# Mutations in a nanobody designed against a Campylobacter periplasmic protein

The target was a periplasmic protein from Campylobacter: MRKILIFCALGALALGAQNACEEYVKQSKIYLNELYETKSKQLKDDPQAFRLFELKFSELQKAQEGQAALIIQSGDEKFCERESAKIKSMLDEMRAEKAQK

The starting nanobody, numbered sequentially along its chain, was: QVQLVESGGGLVQAGGSLRLSCAASGFIFWFFTMAWFRRAPGKEREFVAAIIGYNGSTYYADSVKGRFTISRDHAKNTVSLQMNSLRPEDTAVYYCAARDALLGDESRASSYDYWGQGTRVTVSA

A model of the two together, with the target as the first chain:
């Protein structure tokens, strides 16, 4: 009876904690996509540098998948909220630089 | 947003040691490469050391290998340069620098987007 309400509330709390860390992971993927686009434009006239960038980008993507799994598993809501704020600020800065050309 | 503040410079006798620190804020270290460069009077900026955030790989200029160690402290959000067996030719202003971790040439100053104001190191004979 009240077990279902407790589990729903606990489920909401778990989804909330998972949502904070899922939000961080989502934002970090958006950041990486925009970083790729920005660096592709910066390196368009330097094929050797662009090739090296792509190799490192692939390596970073793999490392990020492992980190993302650990962060979600941790459930550290306060950490995830802080890191999400940092990455959103980093995204805003990158977009502002793009607008300046 | 990204801010870099160096500390720990000073006057030291040849053969001595010094530890520089760089306080970094406004970024997630995982996505950045942190580096130390130096500029001796009348010379161009010279690469000293770098550490890549996502894999922890380190790189050193030949002139400092075996004497200098770059490291980071997660608790303090700092990057440090331990300088041992100092020589008069190590006299310079030392700069902390940061760039995203995805560029390939860790030693090229022109690829670093963020710079500290520098800290002076003087090594007396």

All structures and binding outcomes below were predicted by computation, and none was measured in an assay.

## 1. Positions 54 and 101

With lysine in place of Tyr54 and aspartate in place of Ala101, the nanobody was predicted to bind far worse than the starting design, which remained the reference. In CDR2, Tyr54 had hydrogen-bonded to target Glu59 and packed against it and Leu60, while Ala101 in CDR3 had only grazed target Lys56. No reliable pose emerged, and neither mutation could be blamed alone.

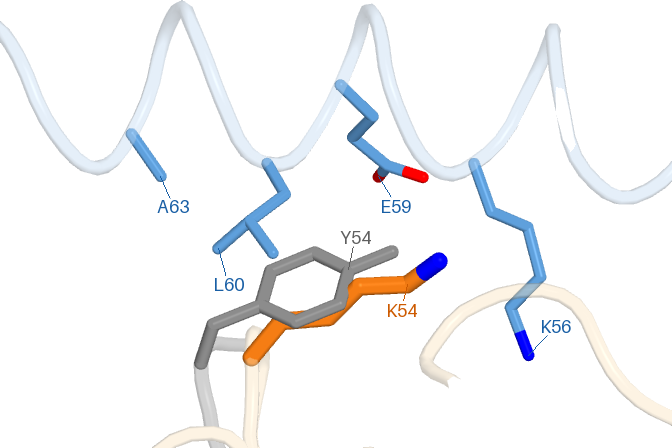
Lysine in place of Tyr54, overlaid on the reference pose, with the old side chain gray, the new one orange and target Lys56, Glu59, Leu60 and Ala63 blue. In every panel, a dashed line is a polar contact in that particular model; only those that persist from model to model count as bonds in the text.

## 2. Position 30

With phenylalanine in place of Trp30 in CDR1, predicted binding went up, and this candidate became the reference. Both rings packed against target Ala63 and Gln67. Phenylalanine traded a hydrogen bond to target Gln64 for packing against Gln64 and Leu60, suggesting that the smaller ring fitted this helix better.

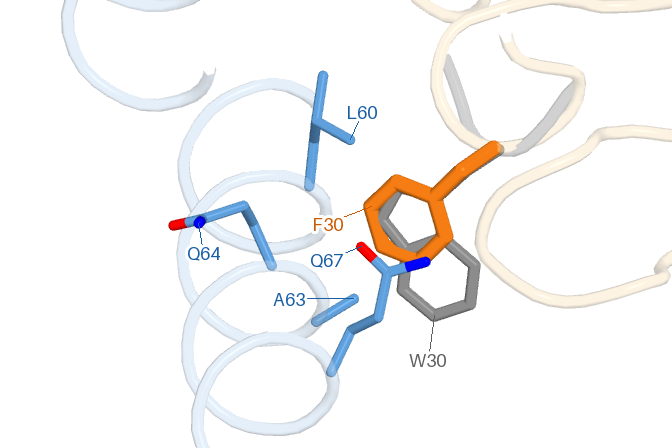
Phenylalanine in place of Trp30, beside target Leu60, Ala63, Gln64 and Gln67.

## 3. Positions 32 and 100

A candidate with tyrosine in place of Phe32 and glutamate in place of Asp100 was compared with the reference. Its predicted binding was about equivalent, and it was not retained. In CDR1, Tyr32 only brushed target Met90, against which phenylalanine had packed. In CDR3, the longer acid preserved the salt bridge to target Lys39.

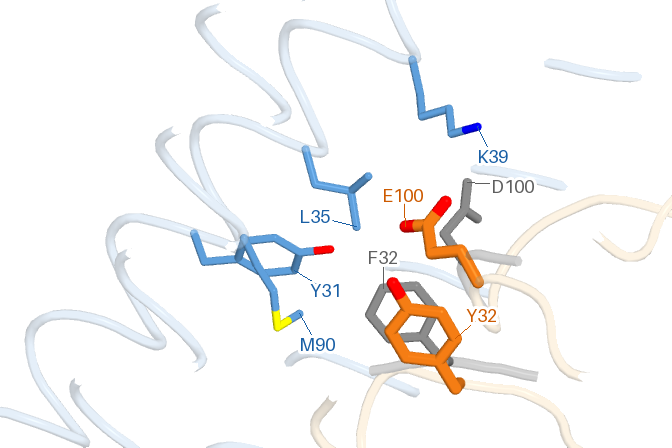
Tyrosine in place of Phe32 and glutamate in place of Asp100, with target Tyr31, Leu35, Lys39 and Met90.

## 4. Positions 100 and 102

With glycine in place of Asp100 and tyrosine in place of Leu102, the modelled interaction was greatly weakened, and no dependable pose was found. Glycine removed the charge that paired with target Lys39. Tyrosine may also have been too bulky for leucine's largely hydrophobic site among target Leu35, Phe53, Lys56, Phe57 and Leu60.

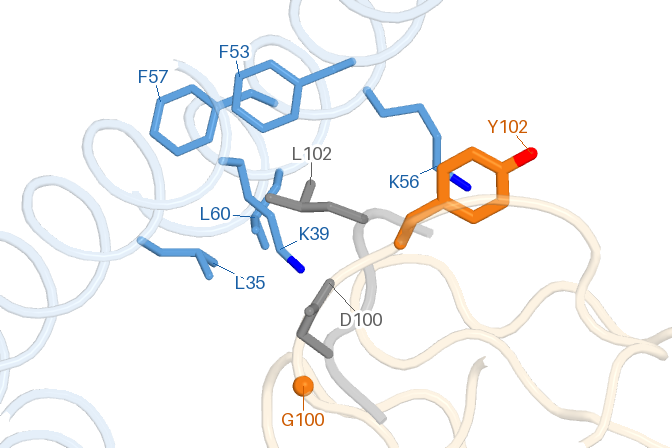
Glycine in place of Asp100 and tyrosine in place of Leu102, overlaid on the reference pose near target Leu35, Lys39, Phe53 and Phe57.

## 5. Position 31

Versus the reference, the candidate with alanine in place of Phe31 was predicted to be much the weaker binder. The CDR1 ring had packed against target Tyr31, Leu32, Gln64 and Ile87. Alanine made no stable contact and the pose changed, suggesting that the ring had anchored the loop.

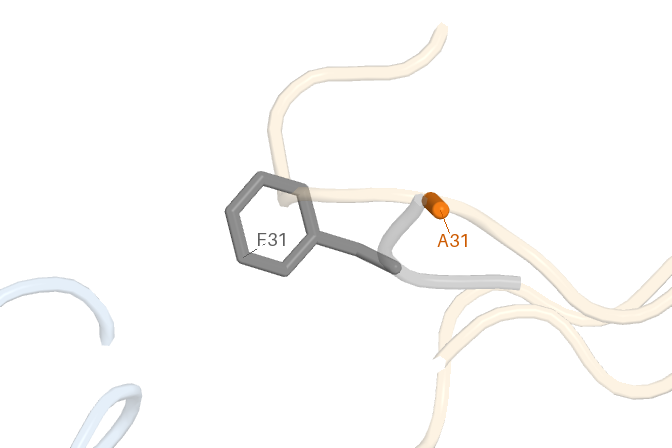
Alanine in place of Phe31, with the earlier binder overlaid on the new pose and no target residue near enough to draw.

## 6. Positions 31 and 113

The predicted effect of tyrosine in place of Phe31 and lysine in place of Asp113 was an improvement in binding, and both were carried forward. The new ring packed against target Tyr31, Leu32, Leu60, Ile87 and Met90. In CDR3, where aspartate had lacked a stable contact, Lys113 formed a salt bridge with target Glu97, and neighbouring Tyr114 gained a hydrogen bond to target Glu93. Charge pairing plausibly helped, but neither mutation was tested alone.

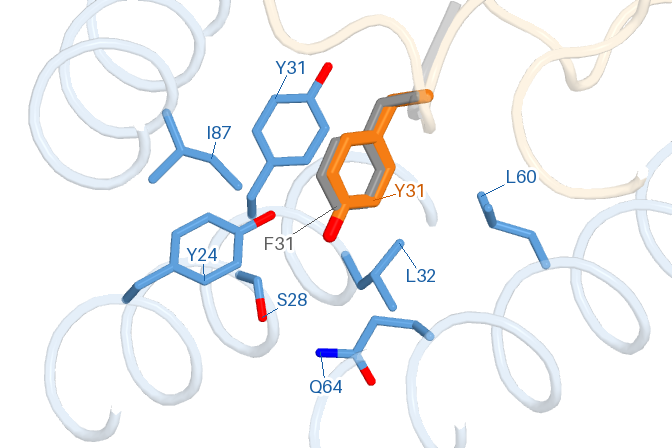
Tyrosine in place of Phe31, among target Tyr31, Leu32, Leu60, Gln64 and Ile87.

## 7. Position 104

With valine in place of Gly104 in CDR3, the nanobody was predicted to bind about as well as the reference, which stood. Valine packed against target Leu52, which glycine had only skimmed, and binder Ala101 gained a backbone hydrogen bond to target Lys56. These additions brought no evident benefit.

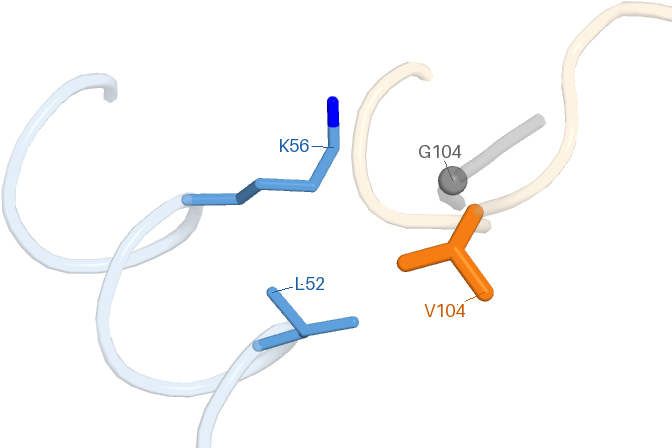
Valine in place of Gly104, beside target Leu52 and Lys56.

## 8. Positions 103 and 104

With valine in place of both Leu103 and Gly104, predicted binding rose, giving a new reference. Leu103 had lightly touched target Lys39 and Lys56, whereas Val103 made a backbone hydrogen bond to Lys56. Val104 packed against target Leu52 and Phe53, and binder Tyr31 gained packing with target Ser28 and a hydrogen bond to target Gln64. Because Val104 alone had been neutral, the gain appeared to require Val103, whose branching may have shaped the loop.

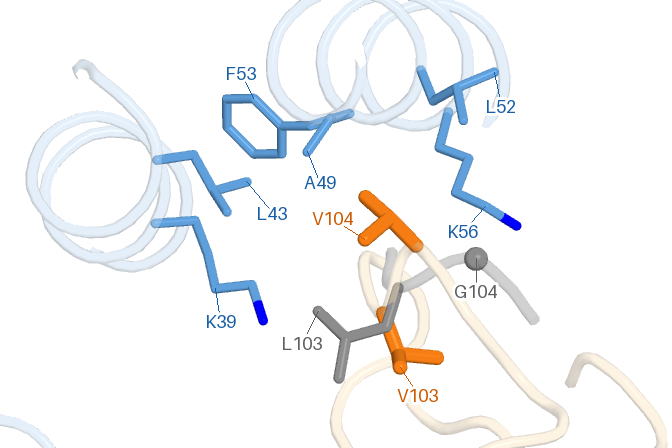
Valine in place of both Leu103 and Gly104, near target Lys39, Leu52, Phe53 and Lys56.

## 9. Position 114

A candidate with leucine in place of Tyr114 was judged worse than the reference in predicted binding. Lacking a hydroxyl, leucine lost the hydrogen bond to target Glu93 and held no other steady contact. Binder Tyr31 also lost its contacts with target Ser28 and Gln64, so the cost may not have been purely local.

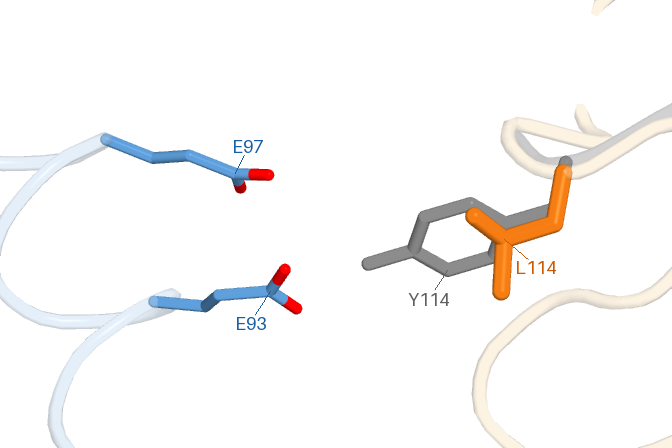
Leucine in place of Tyr114, with target Glu93 and Glu97.

## 10. Positions 54 and 104

With valine in place of Tyr54 and leucine in place of Val104, the computed interaction was severely weakened. Val54 still packed against target Leu60 but lost Glu59 and Ala63, while Leu104 kept target Leu52 but lost Phe53. The missing hydrogen bond to Glu59 was a possible cause, although the mutations were not separated.

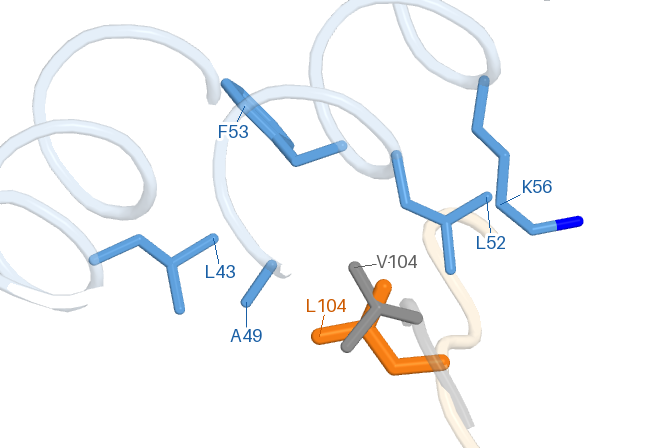
Leucine in place of Val104, near target Leu52, Phe53 and Lys56.

## 11. Positions 26 and 114

Versus the reference, the candidate with glutamate in place of Gly26 and arginine in place of Tyr114 was expected to be the weaker binder. Position 26 in CDR1 made only glancing contacts before and after. Arg114 replaced the hydrogen bond to target Glu93 with a salt bridge, but binder Tyr31 shifted, losing target Ser28 and moving its hydrogen bond from target Gln64 to Tyr24. The contacts did not clearly explain the decline.

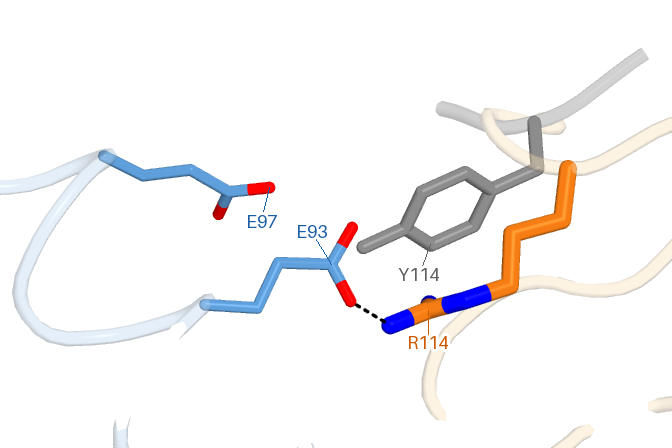
Arginine in place of Tyr114, with target Glu93 and Glu97.

## 12. Position 28

The effect of valine in place of Ile28 on predicted binding was roughly neutral, and isoleucine was kept. This CDR1 residue had packed against target Tyr24, Glu83, Lys86, Ile87 and Met90. The shorter valine retained Lys86, Ile87 and Met90, which apparently sufficed.

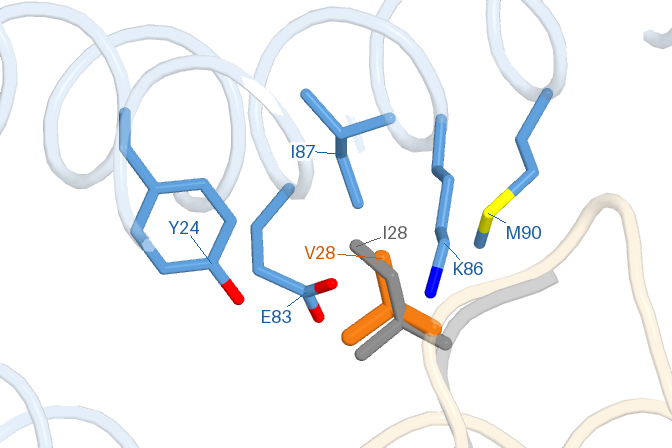
Valine in place of Ile28, with target Tyr24, Glu83, Lys86, Ile87 and Met90.

## 13. Position 31

With threonine in place of its Tyr31, the nanobody was predicted to bind far worse and could not be placed reliably. Threonine was probably too short to reproduce the ring's packing against target Ser28, Tyr31, Leu60 and Ile87 or its hydrogen bond to Gln64. As with alanine, the result suggested a need for a large side chain.

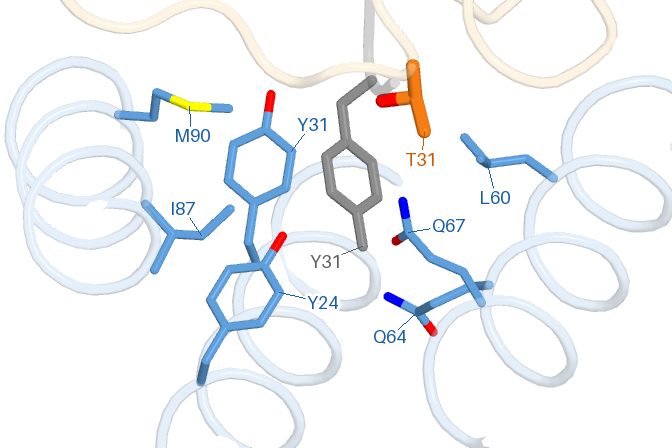
Threonine in place of binder Tyr31, overlaid on the reference pose near target Tyr31, Leu60, Gln64 and Ile87.

## 14. Position 28

With threonine in place of Ile28, predicted binding went down. Threonine only grazed the target residues that isoleucine had packed against, including Ile87 and Met90. Since the similarly sized valine had been tolerated, the polar hydroxyl was the likely liability.

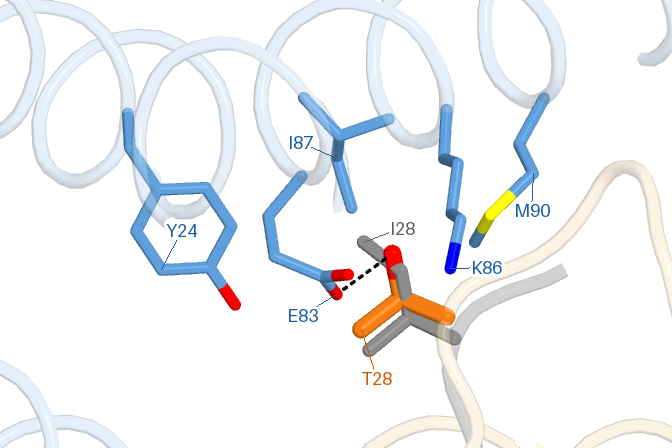
Threonine in place of Ile28, with target Tyr24, Glu83, Lys86, Ile87 and Met90.

## 15. Positions 28 and 100

A candidate with phenylalanine in place of Ile28 and serine in place of Asp100 was compared with the reference, and its computed binding was far worse. Phe28 packed only against target Glu83, perhaps being too large for the site. Ser100 lost the salt bridge to target Lys39 and the packing against Leu35 and Lys39. Either mutation could have contributed.

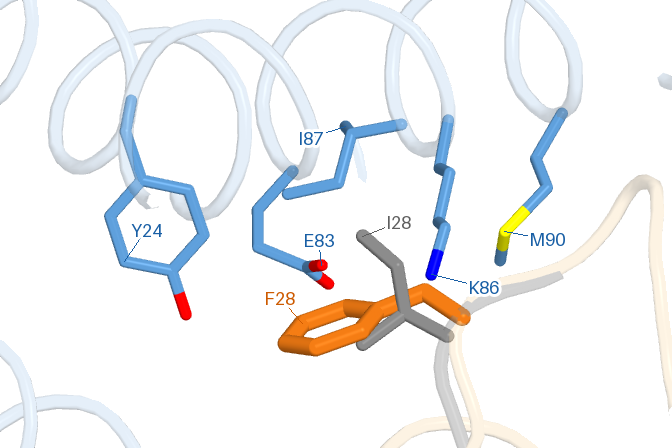
Phenylalanine in place of Ile28, with target Tyr24, Glu83, Lys86, Ile87 and Met90.

## 16. Position 100

The effect of alanine in place of Asp100 was a large reduction in predicted binding, with no trustworthy pose. Alanine could not form the salt bridge to target Lys39. This single mutation supported a need for negative charge here, consistent with the candidates containing glycine, serine and glutamate.

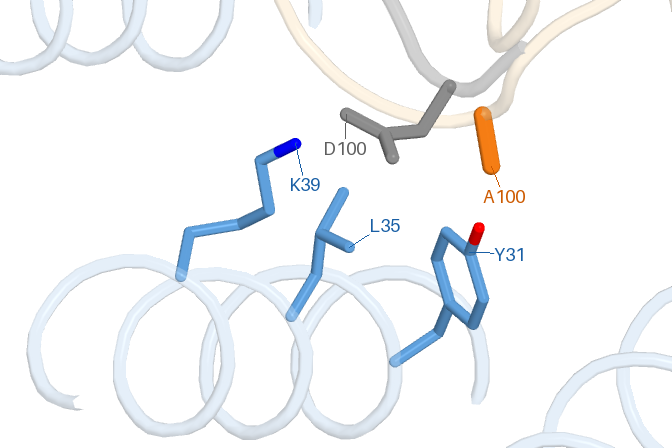
Alanine in place of Asp100, overlaid on the reference pose near target Tyr31, Leu35 and Lys39.

## What the predictions favored

Candidate 8 was the best overall and was predicted to bind far better than the start. It carried Phe30, Tyr31, Val103, Val104 and Lys113: QVQLVESGGGLVQAGGSLRLSCAASGFIFFYFTMAWFRRAPGKEREFVAAIIGYNGSTYYADSVKGRFTISRDHAKNTVSLQMNSLRPEDTAVYYCAARDALVVDESRASSYKYWGQGTRVTVSA

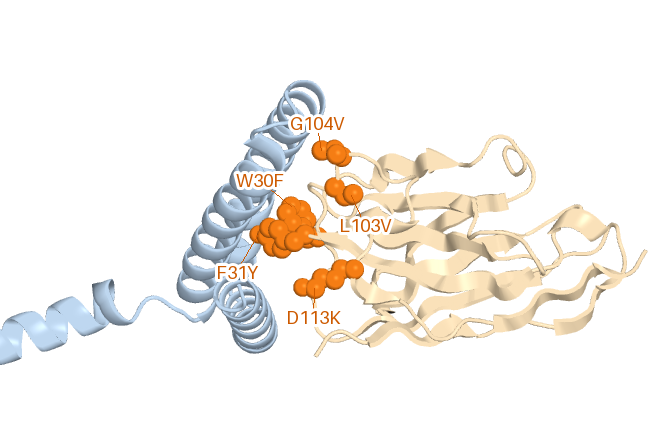
The final complex, with the target pale blue, the binder pale orange and the side chains that differ from the start as orange spheres.

The predictions favored hydrophobic packing against the target's helices. In CDR1, this meant a branched aliphatic residue at 28, phenylalanine over tryptophan at 30 and an aromatic ring at 31. In CDR3, it meant Leu102 among target Leu35, Phe53, Phe57 and Leu60, followed by paired valines.

The favored polar contacts were an acid at binder position 100 facing target Lys39 and tyrosine at 114 facing target Glu93. The best design also paired its Tyr54, Glu106 and Lys113 with target Glu59, Lys56 and the Glu93/Glu97 patch, respectively, although their individual contributions were not isolated.

The predictions disfavored small residues at 31, polar threonine at 28, leucine at 114 and loss of the charge at 100. Replacing Tyr54 or Leu102 also appeared risky, on evidence from paired mutations only.